# OmpA-like domain and a 72-residue minibinder: a tour of the interface, mutation by mutation

The target is an OmpA-like domain-containing protein from Bacteria, a member of a family best known for binding peptidoglycan. Structures and outcomes alike are computed here; nothing has been measured at the bench.

Target sequence: MDHVLFDFDKTAIKPDGAKILDRLIAFLKENPDKKVDLEGHTDWVGTDQYNQGLSERRAASVKDYLTKRGVDAGRISTRGFGESKPMADNKTRDGRAKNRRVEVKVR

Starting binder sequence: QEEEEEENEELRKLKDELRDEIRAILKENGGGDEARRRLARFGVSLTEDGTLIIRLNFDDDDDRDEEEEEEE

Co-folded model of the target and the binder:
């Protein structure tokens, strides 16, 4: 229970992200043939095992947001990559911030 | 025209709408440096094979380094 509450802040969808997801949801409802792949990522701080779990929970948080708003779960896949696929330099603060993300892939 | 062009057009419209939403968020927050940094972590792109990629930032603003340091 307590672990879930602390992880909520690290997996919570911020208001700005929620606005973006709401636009995506409207699109998905208008285009029922589209599918979504959610890929979670972390920076390199922490153990590989912890970051794998966090990345999976980030992807799941986005999926939960979409399904609660009417997107069918069968259209959504999730995967966590932990820290293994950085998009930016982990040696810098800004790079680490960019790596702490979910990539939402619509096809 | 091919159906592939129509599919890319739908995703291109979504990409443009999302970019407009990001710009609106920046204006609403007054365009401050902190708001700009948070919004710069969002990204939208469309690949040649028709995949729209949206990057959503996941981090708390409670990063201890940022809270403790104002500039040394």
């Amino acid at each position: 229970m307590d672990h879930v509450l602390f992880d909520f802040d690290k997996t919570a969808i911020k208001p700005d992200g929620a606005k973006i997801l709401d636009r995506l949801i409207a699109f998905l409802k208008e285009n029922p043939d589209k599918k979504v792949d959610l890929e979670g990522h972390t920076d390199w701080v922490g153990t590989d095992q912890y970051n794998q779990g966090l990345s999976e929970r980030r992807a799941a948080s986005v999926k939960d947001y979409l399904t609660k708003r009417g997107v069918d779960a069968g259209r959504i896949s999730t995967r966590g990559f932990g820290e293994s696929k950085p998009m930016a330099d982990n040696k810098t603060r800004d790079g680490r911030a960019k790596n702490r993300r979910v990539e939402v892939k619509v096809r | 025209q091919e159906e592939e062009e129509e599919e890319n057009e739908e995703l291109r419209k979504l990409k443009d709408e999302l970019r407009d939403e990001i710009r609106a968020i920046l204006k609403e927050n007054g365009g401050g440096d902190e708001a700009r940094r948070r919004l710069a972590r969002f990204g939208v792109s469309l690949t040649e094979d028709g995949t729209l990629i949206i990057r959503l930032n996941f981090d708390d603003d409670d990063d201890r380094d940022e809270e403790e340091e104002e500039e040394e």

## The site

The target offers a greasy patch on its helices (I20, L24, F27), an exposed strand edge (R101 to V106), and many positive charges, among them K14, K19, R23, R93 and R100.

The starting binder meets these with three elements. Helix 1 lays L11 and L14 against F27, and L18 and I22 against I20. Strand 2 pairs with the target's edge strand through backbone hydrogen bonds from L52, I54, L56 and F58, with the F58 side chain nestled among T11, A12, I13, R58, V62, R101 and V102. The acidic helix 3 places D63 by R100 and E69 by R93. Each variant below is built on the working design, which changes only when a variant improves on it.

## T51H and D59P

With T51H and D59P together, predicted binding is reduced, and the working design stays as it is. T51, on strand 2, rests against the target's K105; H51 turns to R107 instead. In the loop after that strand, D59 lies near K14 and R100, and P59 sits against K14 without a charge to offer. Losing a negative group between two positive residues may be part of the cost, though the pair can't be separated.

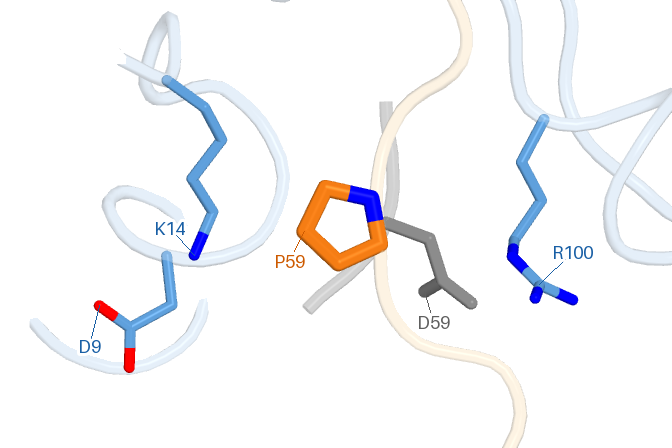
Close-up of D59P, with the old side chain gray, the new one orange and target residues D9, K14 and R100 blue. These views use one predicted model apiece and draw its polar contacts as dashes; only those that persist from model to model count as bonds in the text.

## E10Q and F42N

E10Q and F42N leave predicted binding essentially unchanged, so neither is kept. On helix 1, E10 lies against F27, while Q10 hydrogen-bonds to N31. On strand 1, F42 covers D16, G17 and I20, whereas N42 keeps only I20. That such a large aromatic can shrink at no visible cost suggests that its bulk isn't essential here, unless Q10 is compensating.

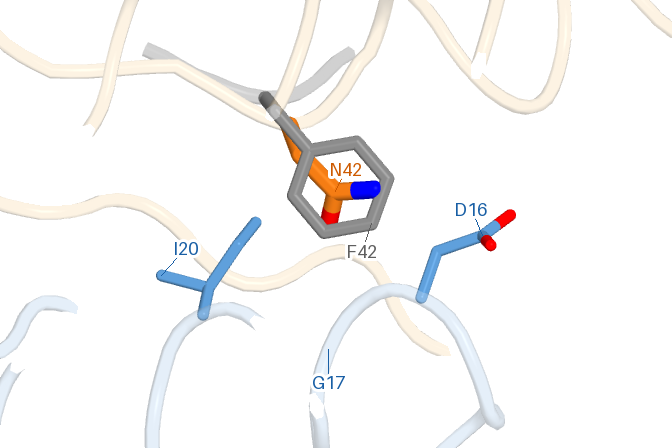
Close-up of F42N with target residues D16, G17 and I20.

## I54E and F58M

Predicted binding is strongly reduced by I54E plus F58M, and both are dropped. In the working design, I54 sits on L24 and V104 in the middle of strand 2, and F58 fills its pocket near the strand's end. The model can no longer place this variant with confidence, so its new contacts can't be read. A charged glutamate facing L24 and V104 is a plausible culprit, but the loss of the F58 ring may matter as much.

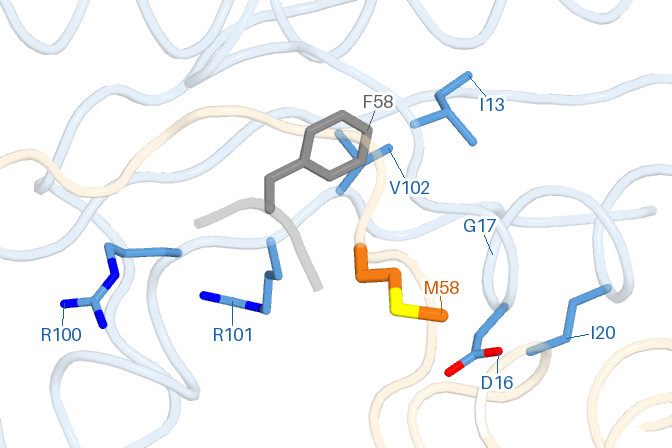
Close-up of F58M, laid onto the earlier design's pose, with target residues I13, D16, G17, I20, R100, R101 and V102.

## E7L, R64E and D65E

This trio, E7L, R64E and D65E, makes no real difference to predicted binding and isn't carried forward. Residue 7, near the start of helix 1, only grazes K34 as either glutamate or leucine. On helix 3, E64 forms a salt bridge with R93 where R64 had no lasting partner, while E65 gives up D65's slight touch on the same arginine. Since E69 already pairs with R93, another acid there may simply be redundant.

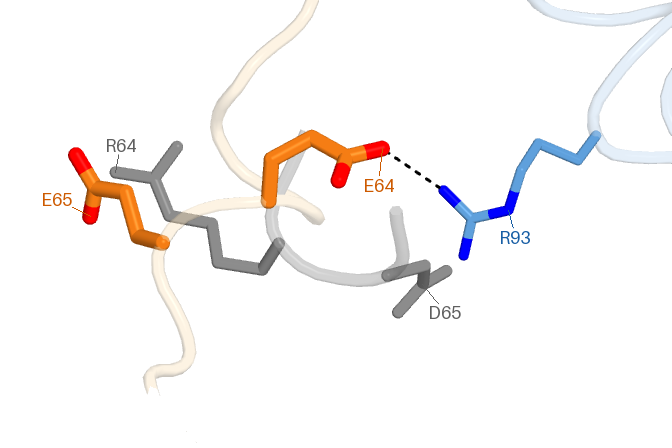
Close-up of R64E and D65E with target residue R93.

## E21W, I53L and D63Q

For E21W, I53L and D63Q, predicted binding holds level, and the working design stands. E21, on helix 1, touches K19 and forms a salt bridge with R23; W21 trades that bridge for contact with D16, K19 and I20. Its neighbors I22 and I25 lose their own contacts with those residues, so the bulky ring may be displacing them as much as adding to them. On strand 2, L53 keeps K105 and reaches E103. On helix 3, Q63 loses the salt bridge to R100.

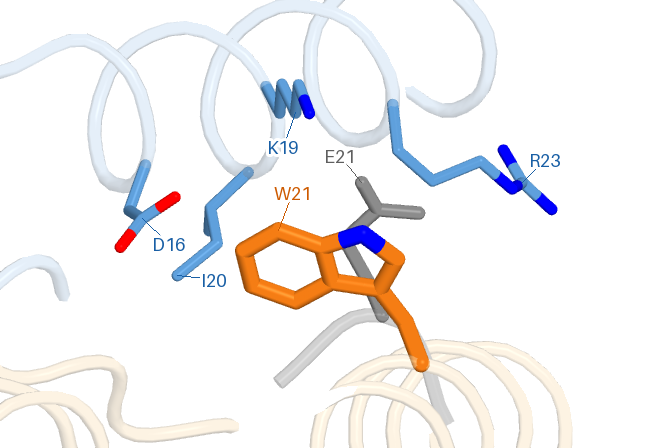
Close-up of E21W with target residues D16, K19, I20 and R23.

## E21T, L56I and N57G

Predicted binding is improved by E21T, L56I and N57G, and all three enter the working design. T21 gives up the salt bridge to R23 but rests on both K19 and I20. I56, on strand 2, keeps I20, L21 and its backbone hydrogen bond with V102, though it leaves V104. G57 loses the hydrogen bond that N57's side chain made to the backbone of A97. On paper that is nearly as much lost as gained, so the contacts don't account for the improvement or say which mutation drives it.

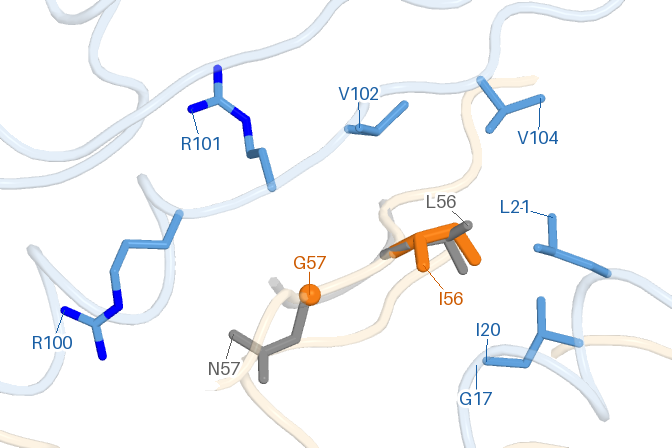
Close-up of L56I and N57G with target residues G17, I20, L21, R100, R101, V102 and V104.

## E17P, I25V, I53A and R64M

The variant carrying E17P, I25V, I53A and R64M has strongly reduced predicted binding, and none of the four is kept. Beforehand, E17 lightly touches R23, I25 covers D16, K19 and I20, I53 lies along E103 and K105, and R64 skims R93. Afterward the model offers no trustworthy placement. Proline inside helix 1 is a reasonable suspect, since it disfavors helical structure, but the two trimmed isoleucines can't be cleared.

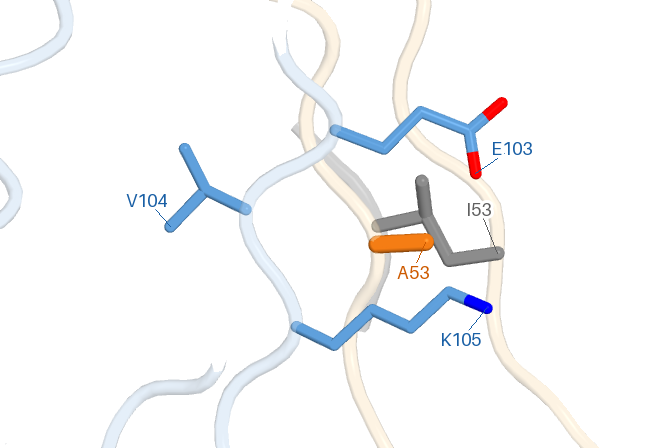
Close-up of I53A with target residues E103, V104 and K105.

## E7T, T51L and D60T

E7T, T51L and D60T together leave predicted binding where it was, so the working design is retained. T7 grazes K34 just as E7 did, and L51 sits on K105 just as T51 did. The real change is in the loop: D60 has a salt bridge with R58 and touches K10 and R100, but it also lies close to the target's own acidic D43. T60 keeps only K10. Removing one attraction and one repulsion at once may explain the balance.

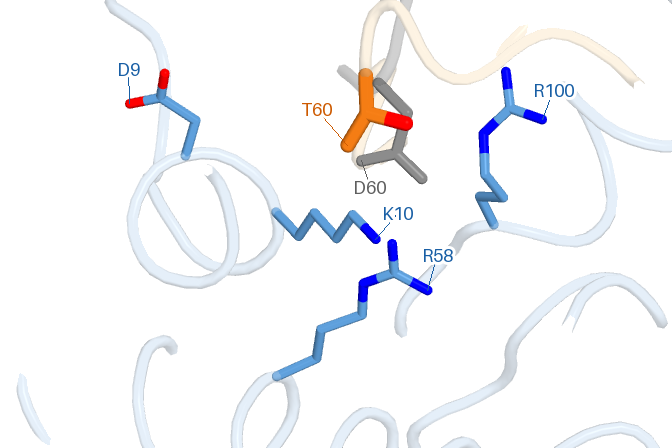
Close-up of D60T with target residues D9, K10, R58 and R100.

## E7T, E17D, L18V and F42M

With E7T, E17D, L18V and F42M, predicted binding is improved, and all four join the working design. On helix 1, D17 sits against R23 and forms a salt bridge with it, where E17 barely made contact. V18 moves from R23 to I20, M42 keeps I20 but leaves D16 and G17, and T7 still only brushes K34. The new pairing of opposite charges at R23 is the clearest gain, though no variant tests it alone.

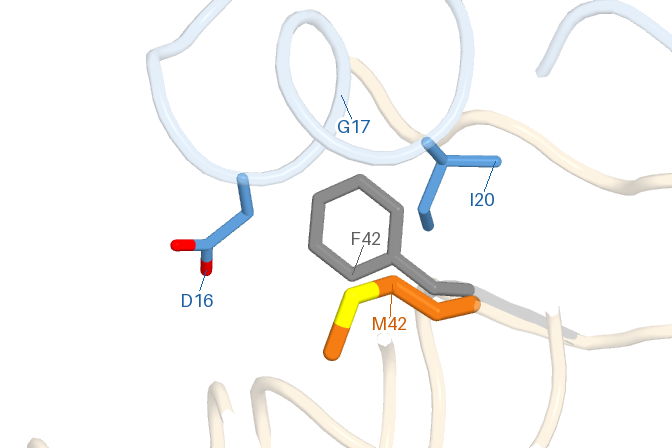
Close-up of F42M with target residues D16, G17 and I20.

## E10R, L14V and D62P

E10R, L14V and D62P come with a large drop in predicted binding, and all are discarded. By now E10 touches F27 and forms a salt bridge with K34, although D33 is uncomfortably near; L14 lies against L24 and F27; and D62, on helix 3, pairs with R100. The modelled placement is lost, leaving no new contacts to compare. R10 would set positive charge against K34, which probably hurts, but the smaller V14 and the helix-disfavoring P62 are also candidates.

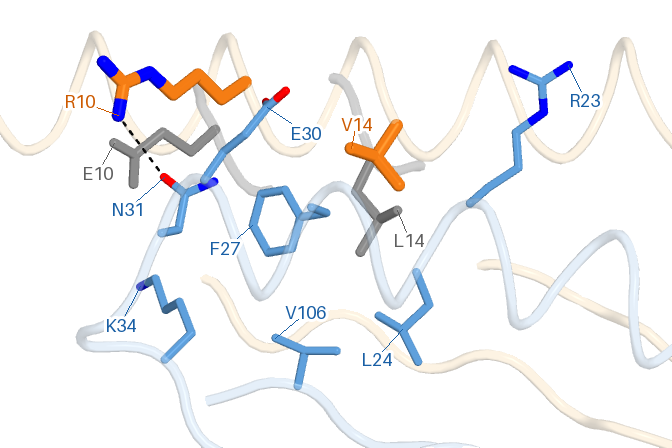
Close-up of E10R and L14V with target residues R23, L24, F27, E30, N31, K34 and V106.

## L14R, R38Q, I53V and R64Q

Predicted binding falls sharply with L14R, R38Q, I53V and R64Q, and the working design is unchanged. L14's contact with L24 and F27 disappears, and R14 only brushes K34. Nearby, E10 lets go of both F27 and K34. On helix 2, Q38 drops the salt bridge to D16, V53 keeps K105 but not E103, and Q64 finds no partner. A charged side chain is a poor match for the greasy L24 and F27, which likely contributes.

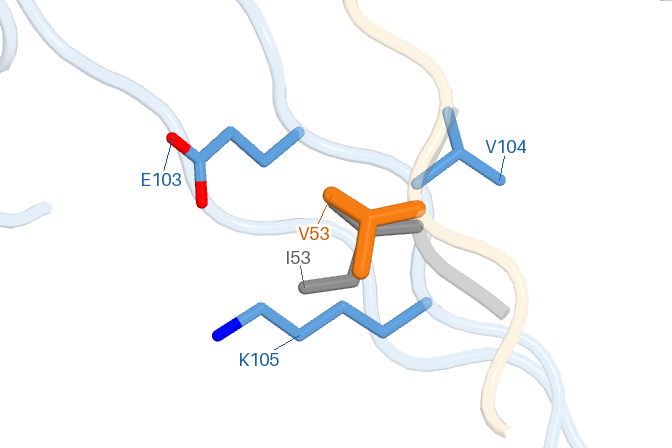
Close-up of I53V with target residues E103, V104 and K105.

## I54F, F58Y and E68W

I54F, F58Y and E68W also strongly reduce predicted binding, so none is adopted. Yet F54 keeps the backbone pairing with V104 and adds contact with I20, L24 and V104. Y58 loses A12 and I13 but picks up K10 and R100, and position 68 has no lasting contact before or after. The contact list looks richer, not poorer, and doesn't explain the result.

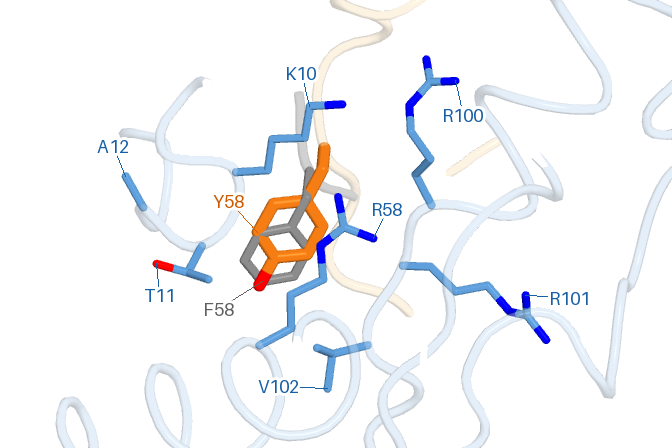
Close-up of F58Y with target residues K10, T11, A12, R58, R100, R101 and V102.

## L14N and D60E

L14N with D60E strongly reduces predicted binding, and both are set aside. L14 covers L24 and F27; D60 forms a salt bridge with K10 and touches R100, with D43 close by. The model loses its grip on the binder's position here as well. Since E60 keeps the negative charge, the polar N14 facing two greasy residues seems the likelier problem, though this remains an inference.

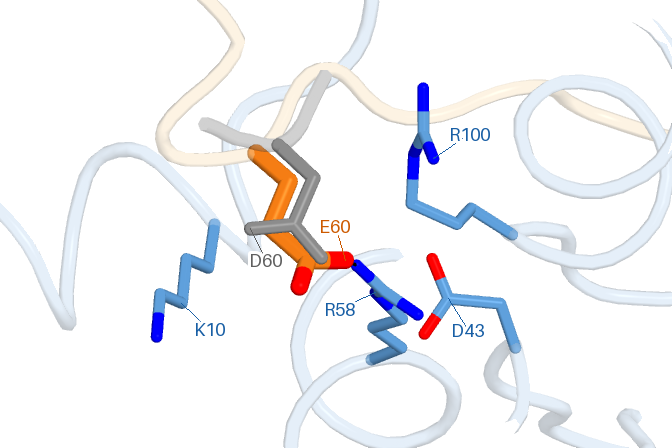
Close-up of D60E with target residues K10, D43, R58 and R100.

## E28G, R64N, D65N and E66M

For E28G, R64N, D65N and E66M, predicted binding is again strongly reduced, and the working design holds. Three salt bridges vanish: E28 with K19, D65 with R96, and E66 with R93. None of the new side chains finds a steady partner. The whole pose shifts, E10 loses F27 and K34, and R55 pairs with E103. Stripping three negative charges from a binder facing so many lysines and arginines is a likely cause.

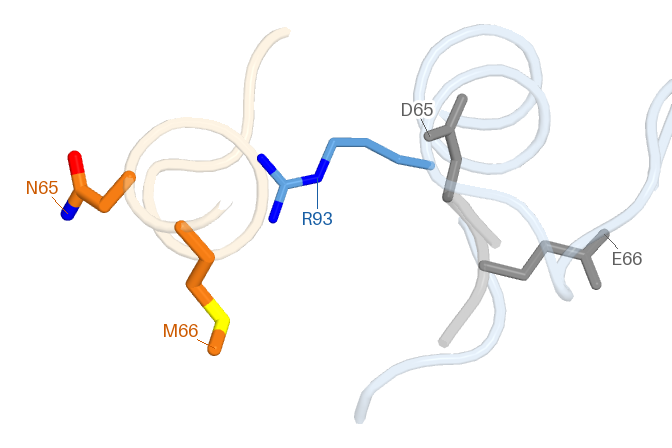
Close-up of D65N and E66M, the old binder laid onto the new pose, with target residue R93.

## E68R and E69L

Predicted binding is unaffected by E68R and E69L, which aren't carried forward. Residue 68 touches nothing lastingly as glutamate or arginine, and L69 gives up only E69's faint contact with R93. With so little at stake, a flat result is unsurprising.

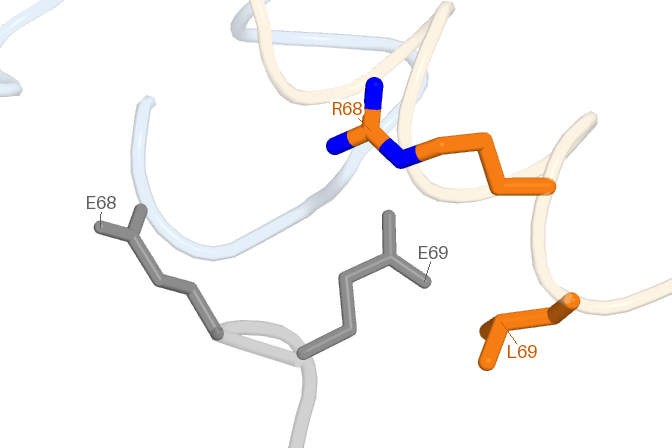
Close-up of E69L and E68R, the old binder laid onto the new pose, with no target residue near enough to be drawn.

## E28D, G50Y and I54L

E28D, G50Y and I54L bring reduced predicted binding, and the working design remains. D28 loses the salt bridge to K19, and E10 loses the one to K34. Y50 skims V106 much as G50 did. L54 keeps its backbone pairing and gains I20, L24 and V104. The lost charge pairs may outweigh that added contact, but the contacts point both ways.

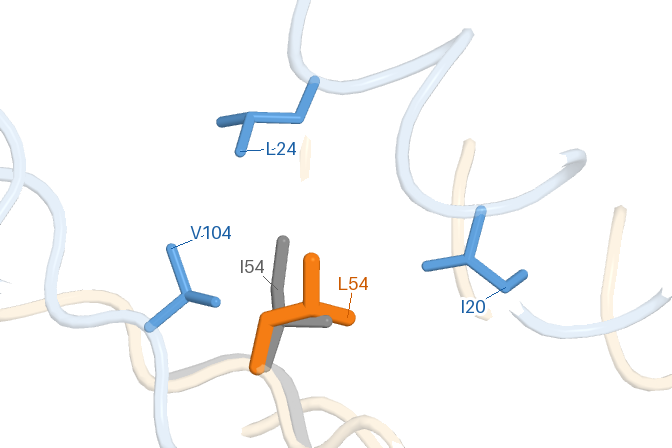
Close-up of I54L with target residues I20, L24 and V104.

## E10L and D60G

With E10L and D60G, predicted binding is improved, and both are carried forward. L10 rests on F27 and N31, giving up the salt bridge to K34 but also the awkward proximity to D33. T7 now hydrogen-bonds to K34. G60 sheds the salt bridge to K10 along with the repulsion from D43. A greasy side chain suits F27, which may account for some of the gain, though D60G could share in it.

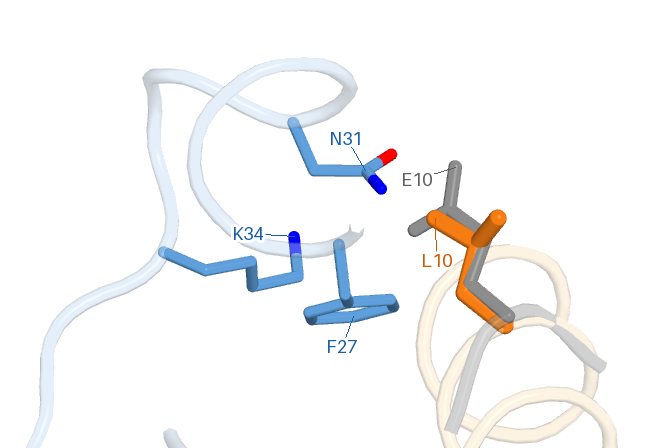
Close-up of E10L with target residues F27, N31 and K34.

## E9R, E28K and D62E

E9R, E28K and D62E together improve predicted binding and become part of the working design. R9 has no lasting contact, just like E9. K28 gives up the salt bridge to K19, so contacts offer no reason to favor it. E62 keeps D62's salt bridges with R96 and R100 and adds one with R93, despite D43 nearby. That extra charge pair is the most visible benefit, but its share can't be isolated.

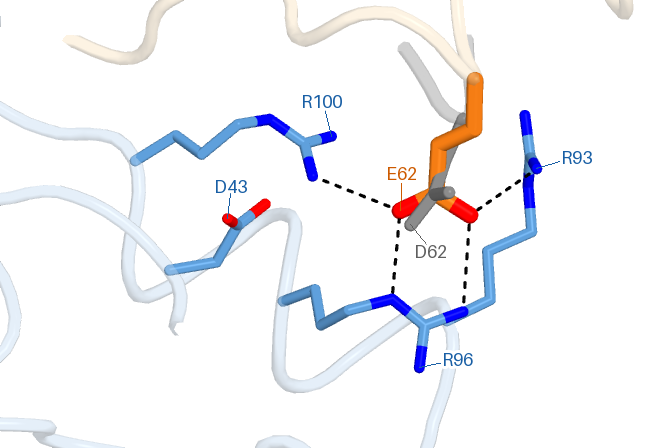
Close-up of D62E with target residues D43, R93, R96 and R100.

## The final design

This last variant is the best of the run, with predicted binding far better than the starting design's.

Final binder sequence: QEEEEETNRLLRKLKDDVRDTIRAILKKNGGGDEARRRLARMGVSLTEDGTLIIRIGFDGDEDRDEEEEEEE

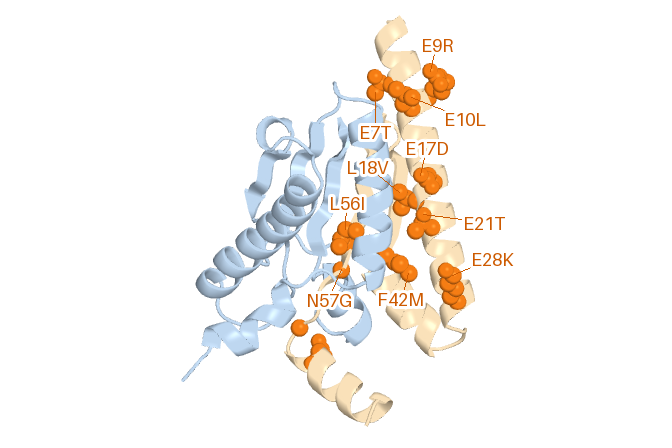
The whole final complex, target pale blue and binder pale orange, with side chains that differ from the start shown as orange spheres.

## What this target wants from a binder

The predictions favor a greasy helix 1 against I20, L24 and F27. Position 14 should stay leucine: valine, arginine and asparagine all appear in strongly reduced variants, always with other mutations. Position 10 accepts glutamine and does well as leucine, while arginine appears only in a failing combination. Bulk matters less at 42, where asparagine is tolerated and methionine belongs to an improved set.

Strand 2 should keep its backbone pairing with the target's edge strand, with isoleucine at 54 and phenylalanine at 58. Every substitution tried at either position comes with reduced predicted binding, even where contacts are gained, so contact counting alone is a poor guide.

Around the target's arginines and lysines, acids are favored: aspartate at 17 for R23, glutamate at 62 for R93, R96 and R100, and acids at 63 and 66. Not every charge is needed, since glutamine at 63 is tolerated in one combination and lysine at 28 sits in the final design. At 60, beside both K10 and D43, glycine or threonine serves at least as well as aspartate in the combinations tried.

What to avoid is charged or polar groups facing L24 and F27, proline within the helices, and wholesale removal of helix 3's acids. Because most mutations came in groups, these are tendencies to test one at a time, not settled rules.